The starting design was a helical minibinder of 70 residues, modelled against a STAS/SEC14 domain-containing protein from Colwelliaceae. Every structure and binding outcome here comes from computation, not experiment.

The target, possibly a single domain of that protein: MKHRLSFGQFNLLSNNIVEVVVDEGIVMDLEMVDECHHFIQSRFCNNFAMLINKVNHYTYSYEAKLSVASYAHLKAIAFVYYSKEAQQISNNLQALRAIDKWNCRVFSGLELGWQQAYNWLQSELQTVKIKVE

The starting binder: SLRKLTAAERAAYIALVKETAPIMTVGELDALESFFERMADETDDPDDFIFYRSLYNNVRGRNKIAKKNQ

The predicted pose of the binder on its target:
């Protein structure tokens, strides 16, 4: 199920996994992060995971870097990149947010990493369910 | 409705993407990208849905590169 936000498309891949595709040329700002936050809060009340599909080139304002992915029930983040530039942006974001200790991995989309990312997210969500139960 | 993919069909699609998509033209990549997106939209099988989305995203990424090189 596909949902359109002002800066990108959000695809519900399963009940608890969402794919995010930000539009080409976007600079993510606090208003967009807030829009994303509202969408996520309205759709997920349990543990969930995000697949960040970096097929399009986009960047973040400094303030947005500090605010993205600040959800209590977010259990895993997969970044799927298609260029070295996108990989580096992802790495810089992870370094800035290192204190948050994200459960995250990066995957090469050109090496079929999108499937690997989905499988890993599914596995991480199942591991969390086992620990809680 | 679409039939569930066999292992042989999955292997053939993987080979297409790994071996052939890298040398396709933009027009051919456009067609292949649209095909996998349509298959993902039409299948009722959750495993096939994810598989078609994976191939779609690979071709989409290759097509972005091919279009930049035009």

The binder's third helix supplied most of the interface. Its Ile50, Arg53, Ser54 and Asn57 gathered around the target's Trp114, while its Asn58, Arg62 and Ile65 met the target loop running from Gly109 to Leu112. Salt bridges joined the binder's Glu37, Arg53 and Lys64 to the target's Lys2, Glu19 and Glu24, respectively. Each new design was built from the best so far, the incumbent, and compared with it.

The first design combined Asp41Glu with Arg60Val, and predicted binding was weaker. Position 41 still only grazed the target's Lys2, and valine rested against target Val55 as arginine had. Elsewhere, the binder's Asn57 lost a backbone hydrogen bond with target Tyr82, a possible cost that could not be assigned to either substitution.

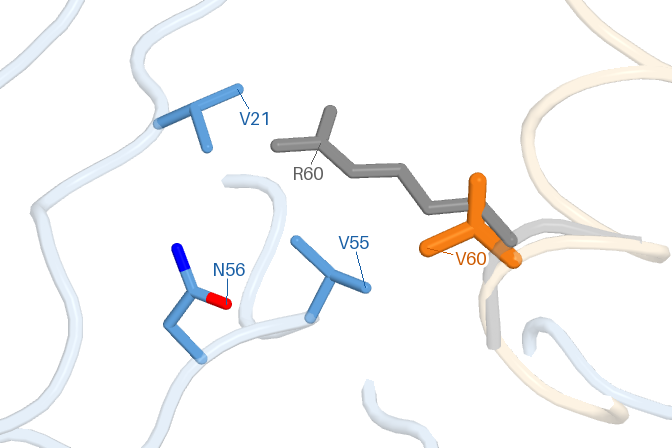
Arg60Val, with the old side chain in gray, the new one in orange, and target residues Val21, Val55 and Asn56 in blue. Dashes in these pictures mark polar contacts in a single prediction; a bond that most other predictions lack is treated as absent in the text.

Asn57Ser was predicted to improve binding and was carried forward. Serine gave up asparagine's hydrogen bond to the target's Asn53, kept the backbone bond with target Tyr82, and now hydrogen-bonded to target Trp114 as well as lying against it. A smaller polar group may fit more comfortably beside that bulky ring.

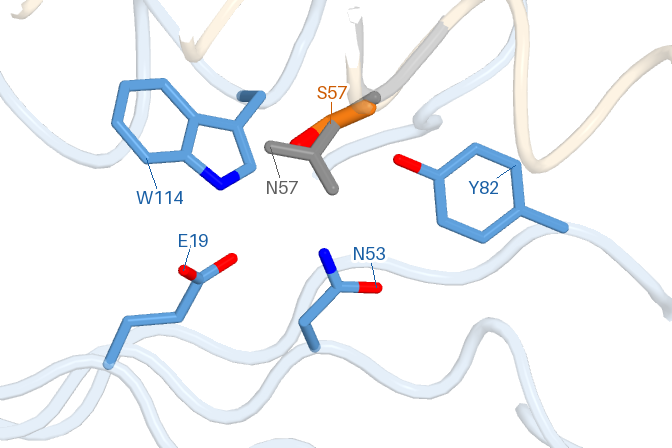
Asn57Ser among the target's Glu19, Asn53, Tyr82 and Trp114.

With Ile65Tyr, the modelled interaction got weaker. Isoleucine had leaned on the target's Leu110, whereas tyrosine found no lasting partner. The long, flat aromatic probably could not reproduce the fit between two branched hydrocarbon side chains.

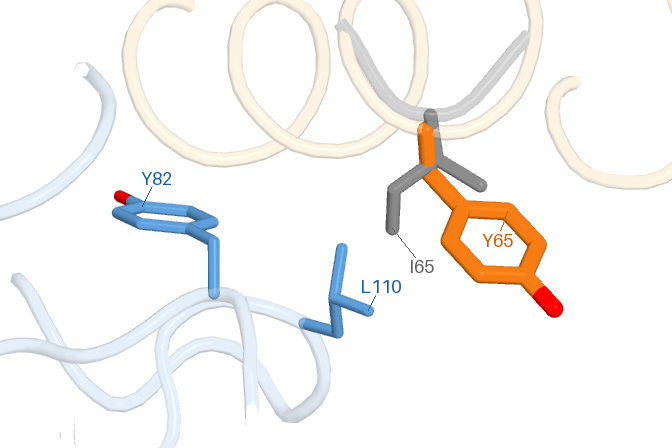
Ile65Tyr beside the target's Tyr82 and Leu110.

Phe49Leu and Arg53Lys together lowered predicted affinity. Leucine lost phenylalanine's contact with the target's Leu13. Lysine touched that residue and stayed against target Trp114, but dropped the salt bridge to target Glu19. Either loss could have mattered, and keeping a positive charge was not enough to keep the ion pair.

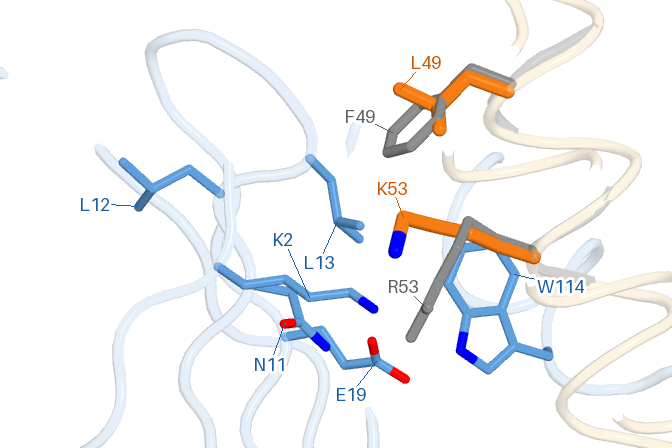
Phe49Leu and Arg53Lys with target residues including Leu13, Glu19 and Trp114.

Arg60Gln left predicted binding about the same, so the incumbent stayed. Glutamine lay against the target's Val55 just as arginine had, suggesting that this contact relied on the side chain's carbon stem and had little use for its charge.

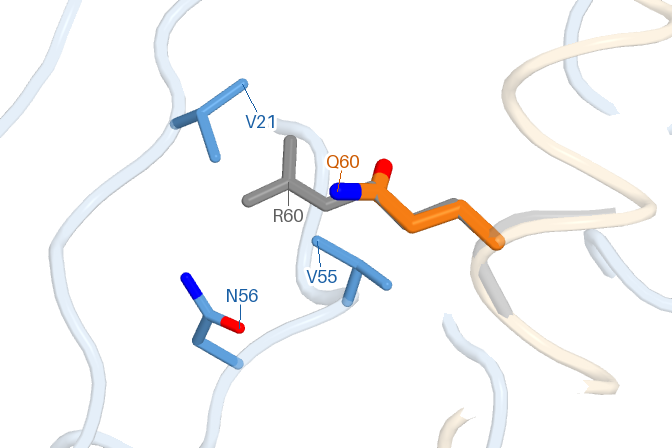
Arg60Gln near the target's Val21, Val55 and Asn56.

Pairing Asp41Tyr with Ser54Asn made little difference to predicted affinity, and the pair was set aside. Asn54 added hydrogen bonds to the backbone of the target's Trp114 and Gln115 and reached target Leu112. Tyrosine, however, abandoned the salt bridge that Asp41 made with target Lys2 in the incumbent. A gain and a loss may have cancelled.

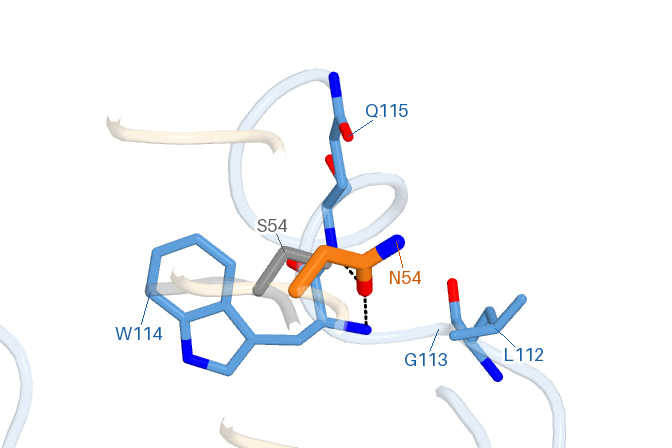
Ser54Asn alongside the target's Leu112, Gly113, Trp114 and Gln115.

After Ile50Ala, predicted binding was much weaker. Isoleucine had sat against the target's Trp114 and Tyr118; alanine touched target Gln115 and Tyr118 but missed the tryptophan, to which binder Ser57 also lost its hydrogen bond. New contacts elsewhere with target Leu112 apparently could not replace that hydrophobic cover.

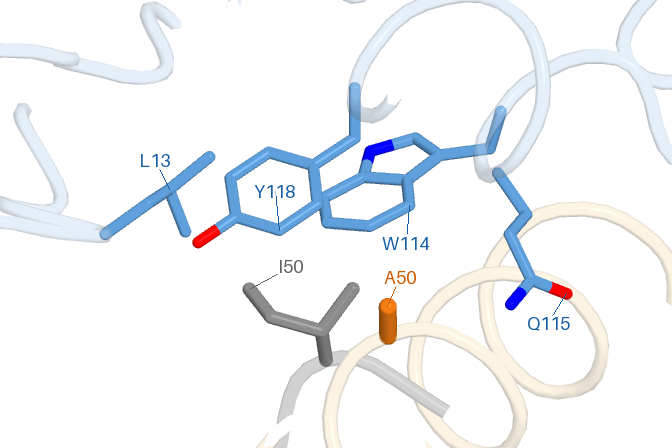
Ile50Ala with the target's Leu13, Trp114, Gln115 and Tyr118.

A design carrying Lys18Tyr and Arg60Met had far lower predicted affinity. Where lysine had touched only the target's Leu112, tyrosine also reached target Leu110 and hydrogen-bonded to target Glu111. Methionine stayed on target Val55. The binder's Asn58 did lose its contact with target Leu112, but the contacts offered no clear reason for so large a drop.

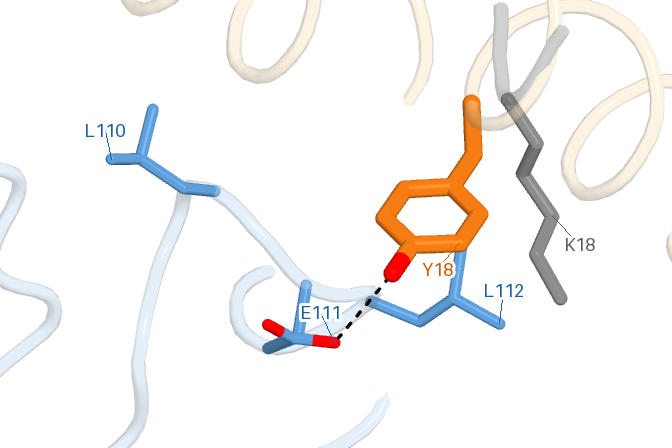
Lys18Tyr next to the target's Leu110, Glu111 and Leu112.

Ile50Phe was predicted to impair binding severely. Phenylalanine met the same target rings as isoleucine, Trp114 and Tyr118, so a lost partner was not the explanation. Taken with the alanine result, this suggested a site sensitive to size and shape, where neither trimming nor enlarging the side chain helped.

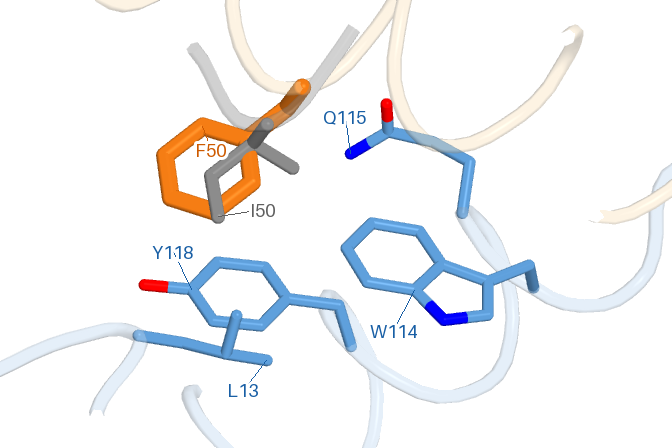
Ile50Phe amid the target's Leu13, Trp114, Gln115 and Tyr118.

Phe51Tyr plus Ile65Leu weakened the modelled interaction. Either ring at position 51 merely brushed the target's Gln115, while leucine at 65 kept only a glancing contact with target Leu110. The substitutions were not separated, but the echo of Ile65Tyr pointed to looser packing at 65.

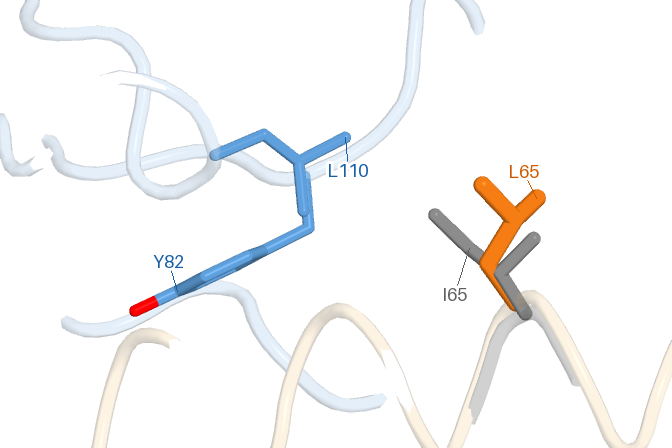
Ile65Leu near the target's Tyr82 and Leu110.

With Ala8Glu and Ser34Asp, predicted affinity was essentially unchanged, and neither was kept. These positions, on the first and second helices, had no persistent contact with the target before or after, so the added negative charges presumably had little to act on.

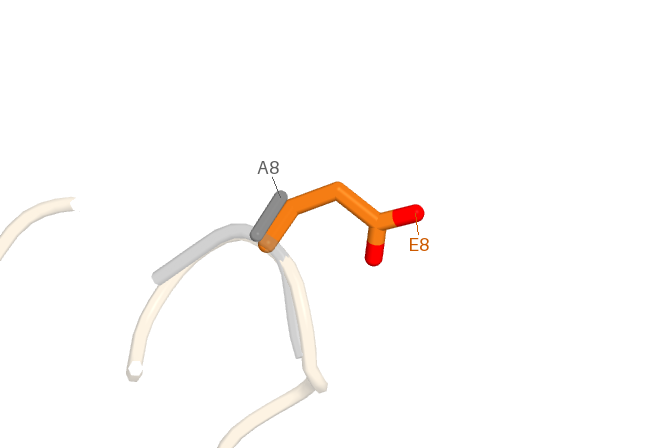
Ala8Glu, with no target residue near enough to be drawn.

Gly61Thr made predicted binding much weaker. Glycine, on the third helix, had been in faint contact with the target's Val55, Tyr82 and Leu110. The threonine design could not be placed reliably on the target, leaving its contacts unknown. Plausibly, the helix passed too close here to admit a branched side chain.

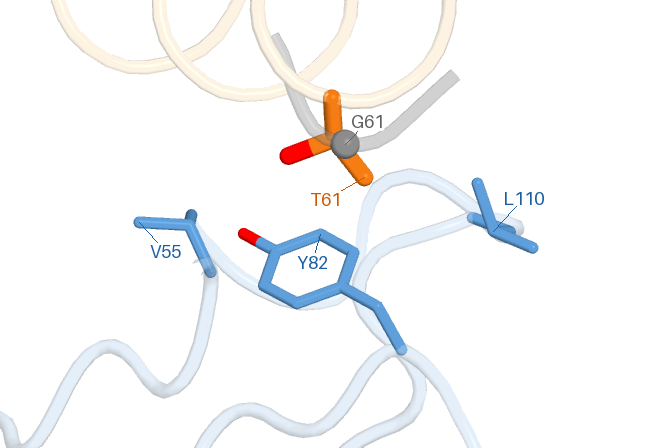
Gly61Thr with the target's Val55, Tyr82 and Leu110.

Ile14Thr and Ser54Asn came next, and predicted affinity was higher; both entered the incumbent. Position 14 only skimmed the target's Leu112 in either form. Asn54 again hydrogen-bonded to the backbone of target Trp114 and Gln115, which the shorter serine had not done, and this time binder Asp41 was retained. The amide's reach seemed the likelier source of the gain, although Ser54Asn was never tested alone.

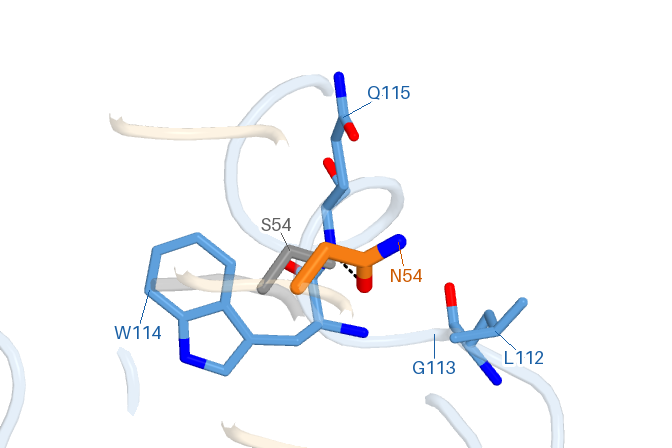
Ser54Asn beside the target stretch from Leu112 to Gln115.

When Arg60Gln was combined with Arg62Tyr, the modelled interaction got stronger, and both were kept. Tyrosine preserved arginine's hydrogen bond to the backbone of the target's Leu110 and also settled against that residue, while glutamine remained on target Val55. Since Arg60Gln alone had been neutral in an earlier incumbent, the benefit probably came from tyrosine, which offers a hydrophobic ring as well as a hydrogen bond donor.

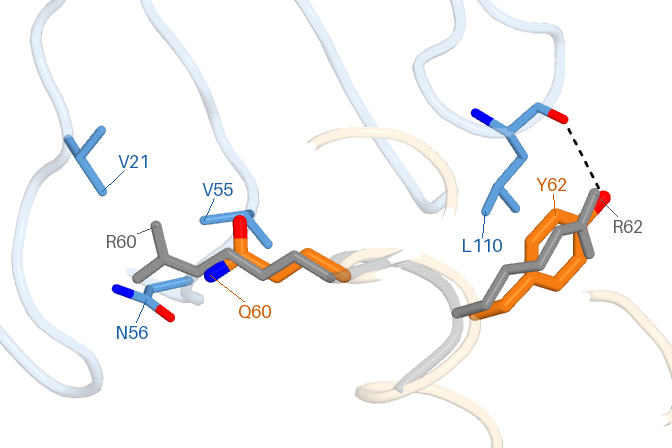
Arg60Gln and Arg62Tyr with the target's Val21, Val55, Asn56 and Leu110.

Arg53Phe with Ser57Thr was predicted to impair binding greatly. Phenylalanine still touched the target's Glu19 and Trp114 but could form no salt bridge, and binder Asp41 lost its bridge to target Lys2. Threonine kept serine's contacts with target Tyr82 and Trp114. Setting a nonpolar ring against a carboxylate was a likely cost, though threonine's extra methyl group may also have contributed.

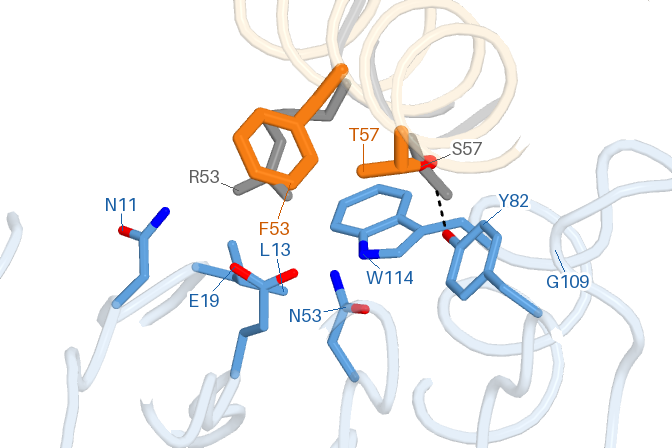
Arg53Phe and Ser57Thr among target residues including Glu19, Tyr82 and Trp114.

For Glu37Asp and Tyr62Gln, predicted binding was weaker. Aspartate maintained the salt bridge to the target's Lys2. Glutamine stayed against target Leu110 but lacked tyrosine's hydrogen bond to its backbone, and binder Asn54 lost its bond to the backbone of target Trp114. Those losses may have outweighed a new salt bridge between binder Lys18 and target Glu111.

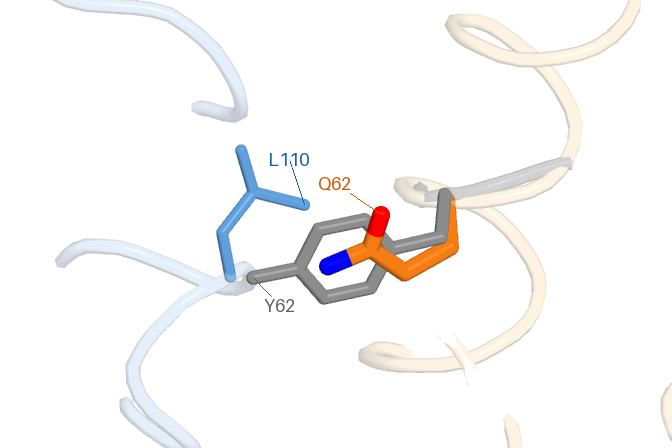
Tyr62Gln next to the target's Leu110.

Asn58Gln lowered predicted affinity. Asparagine had hydrogen-bonded to the backbone of the target's Gly109 and Leu110; glutamine, one carbon longer, held only the latter, despite added packing there. Binder Lys18 also slipped off target Leu112, and binder Asn54 lost its bond to the target's Trp114 backbone. The extra length seemed to disturb the fit along the loop.

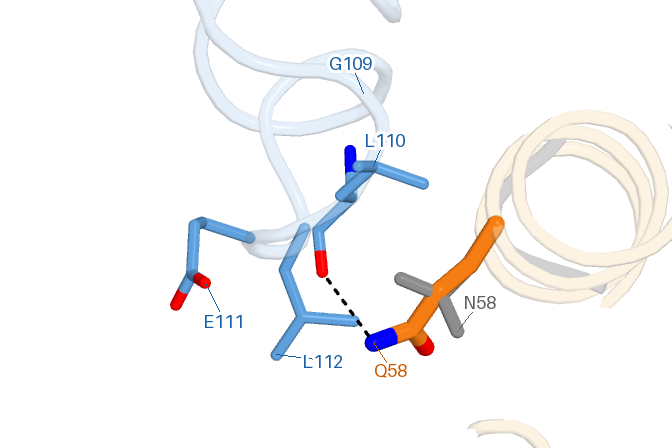
Asn58Gln along the target's Gly109, Leu110, Glu111 and Leu112.

With Asp41Leu and Lys64Asp, the modelled interaction got far weaker. Leucine forfeited the salt bridge to the target's Lys2. Aspartate lost lysine's bridge to target Glu24 and its hydrogen bond to target Asn56, and scarcely reached target Val55. Both substitutions removed a complementary charge, so their shares of the drop could not be separated.

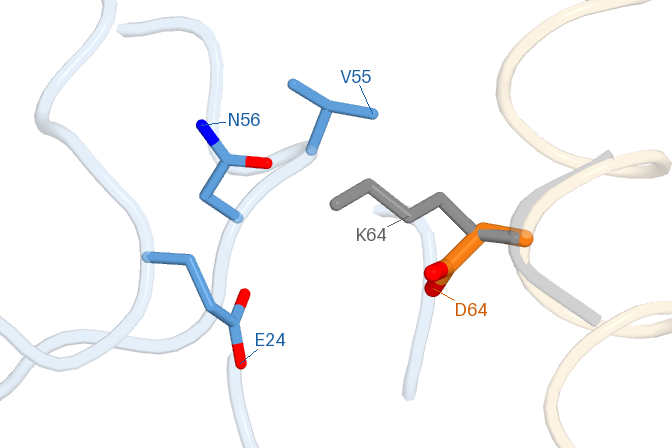
Lys64Asp near the target's Glu24, Val55 and Asn56.

The best design overall carried Ile14Thr, Ser54Asn, Asn57Ser, Arg60Gln and Arg62Tyr. Its predicted binding was much stronger than that of the start, and its interface was modelled with confidence.

Its sequence: SLRKLTAAERAAYTALVKETAPIMTVGELDALESFFERMADETDDPDDFIFYRNLYSNVQGYNKIAKKNQ

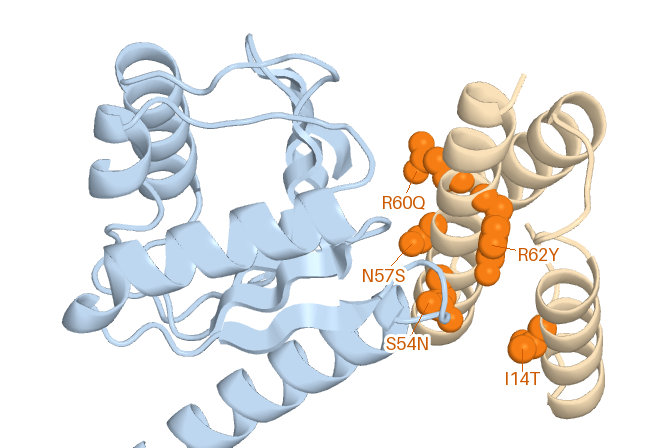
The final complex, with the target in pale blue, the binder in pale orange, and side chains that differ from the start as orange spheres.

For this target, the predictions favor a helix fitted closely to Trp114 and the loop before it. On the binder, that means isoleucine at 50 and 65 for hydrophobic packing, a small serine at 57, and glycine at 61. They also favor side chains that hydrogen-bond to the target's backbone: asparagine at 58 and, judging from paired substitutions, asparagine at 54 and tyrosine at 62. Binder position 60 needs no charge.

Around that core, again on evidence from paired substitutions, the predictions favor keeping binder Phe49 against target Leu13 and matching the target's charges, with Arg53 facing its Glu19, Lys64 facing its Glu24, and acids at 37 and 41 facing its Lys2. They argue against breaking those ion pairs, resizing the side chain at 50, crowding 61, lengthening 58 or reshaping 65.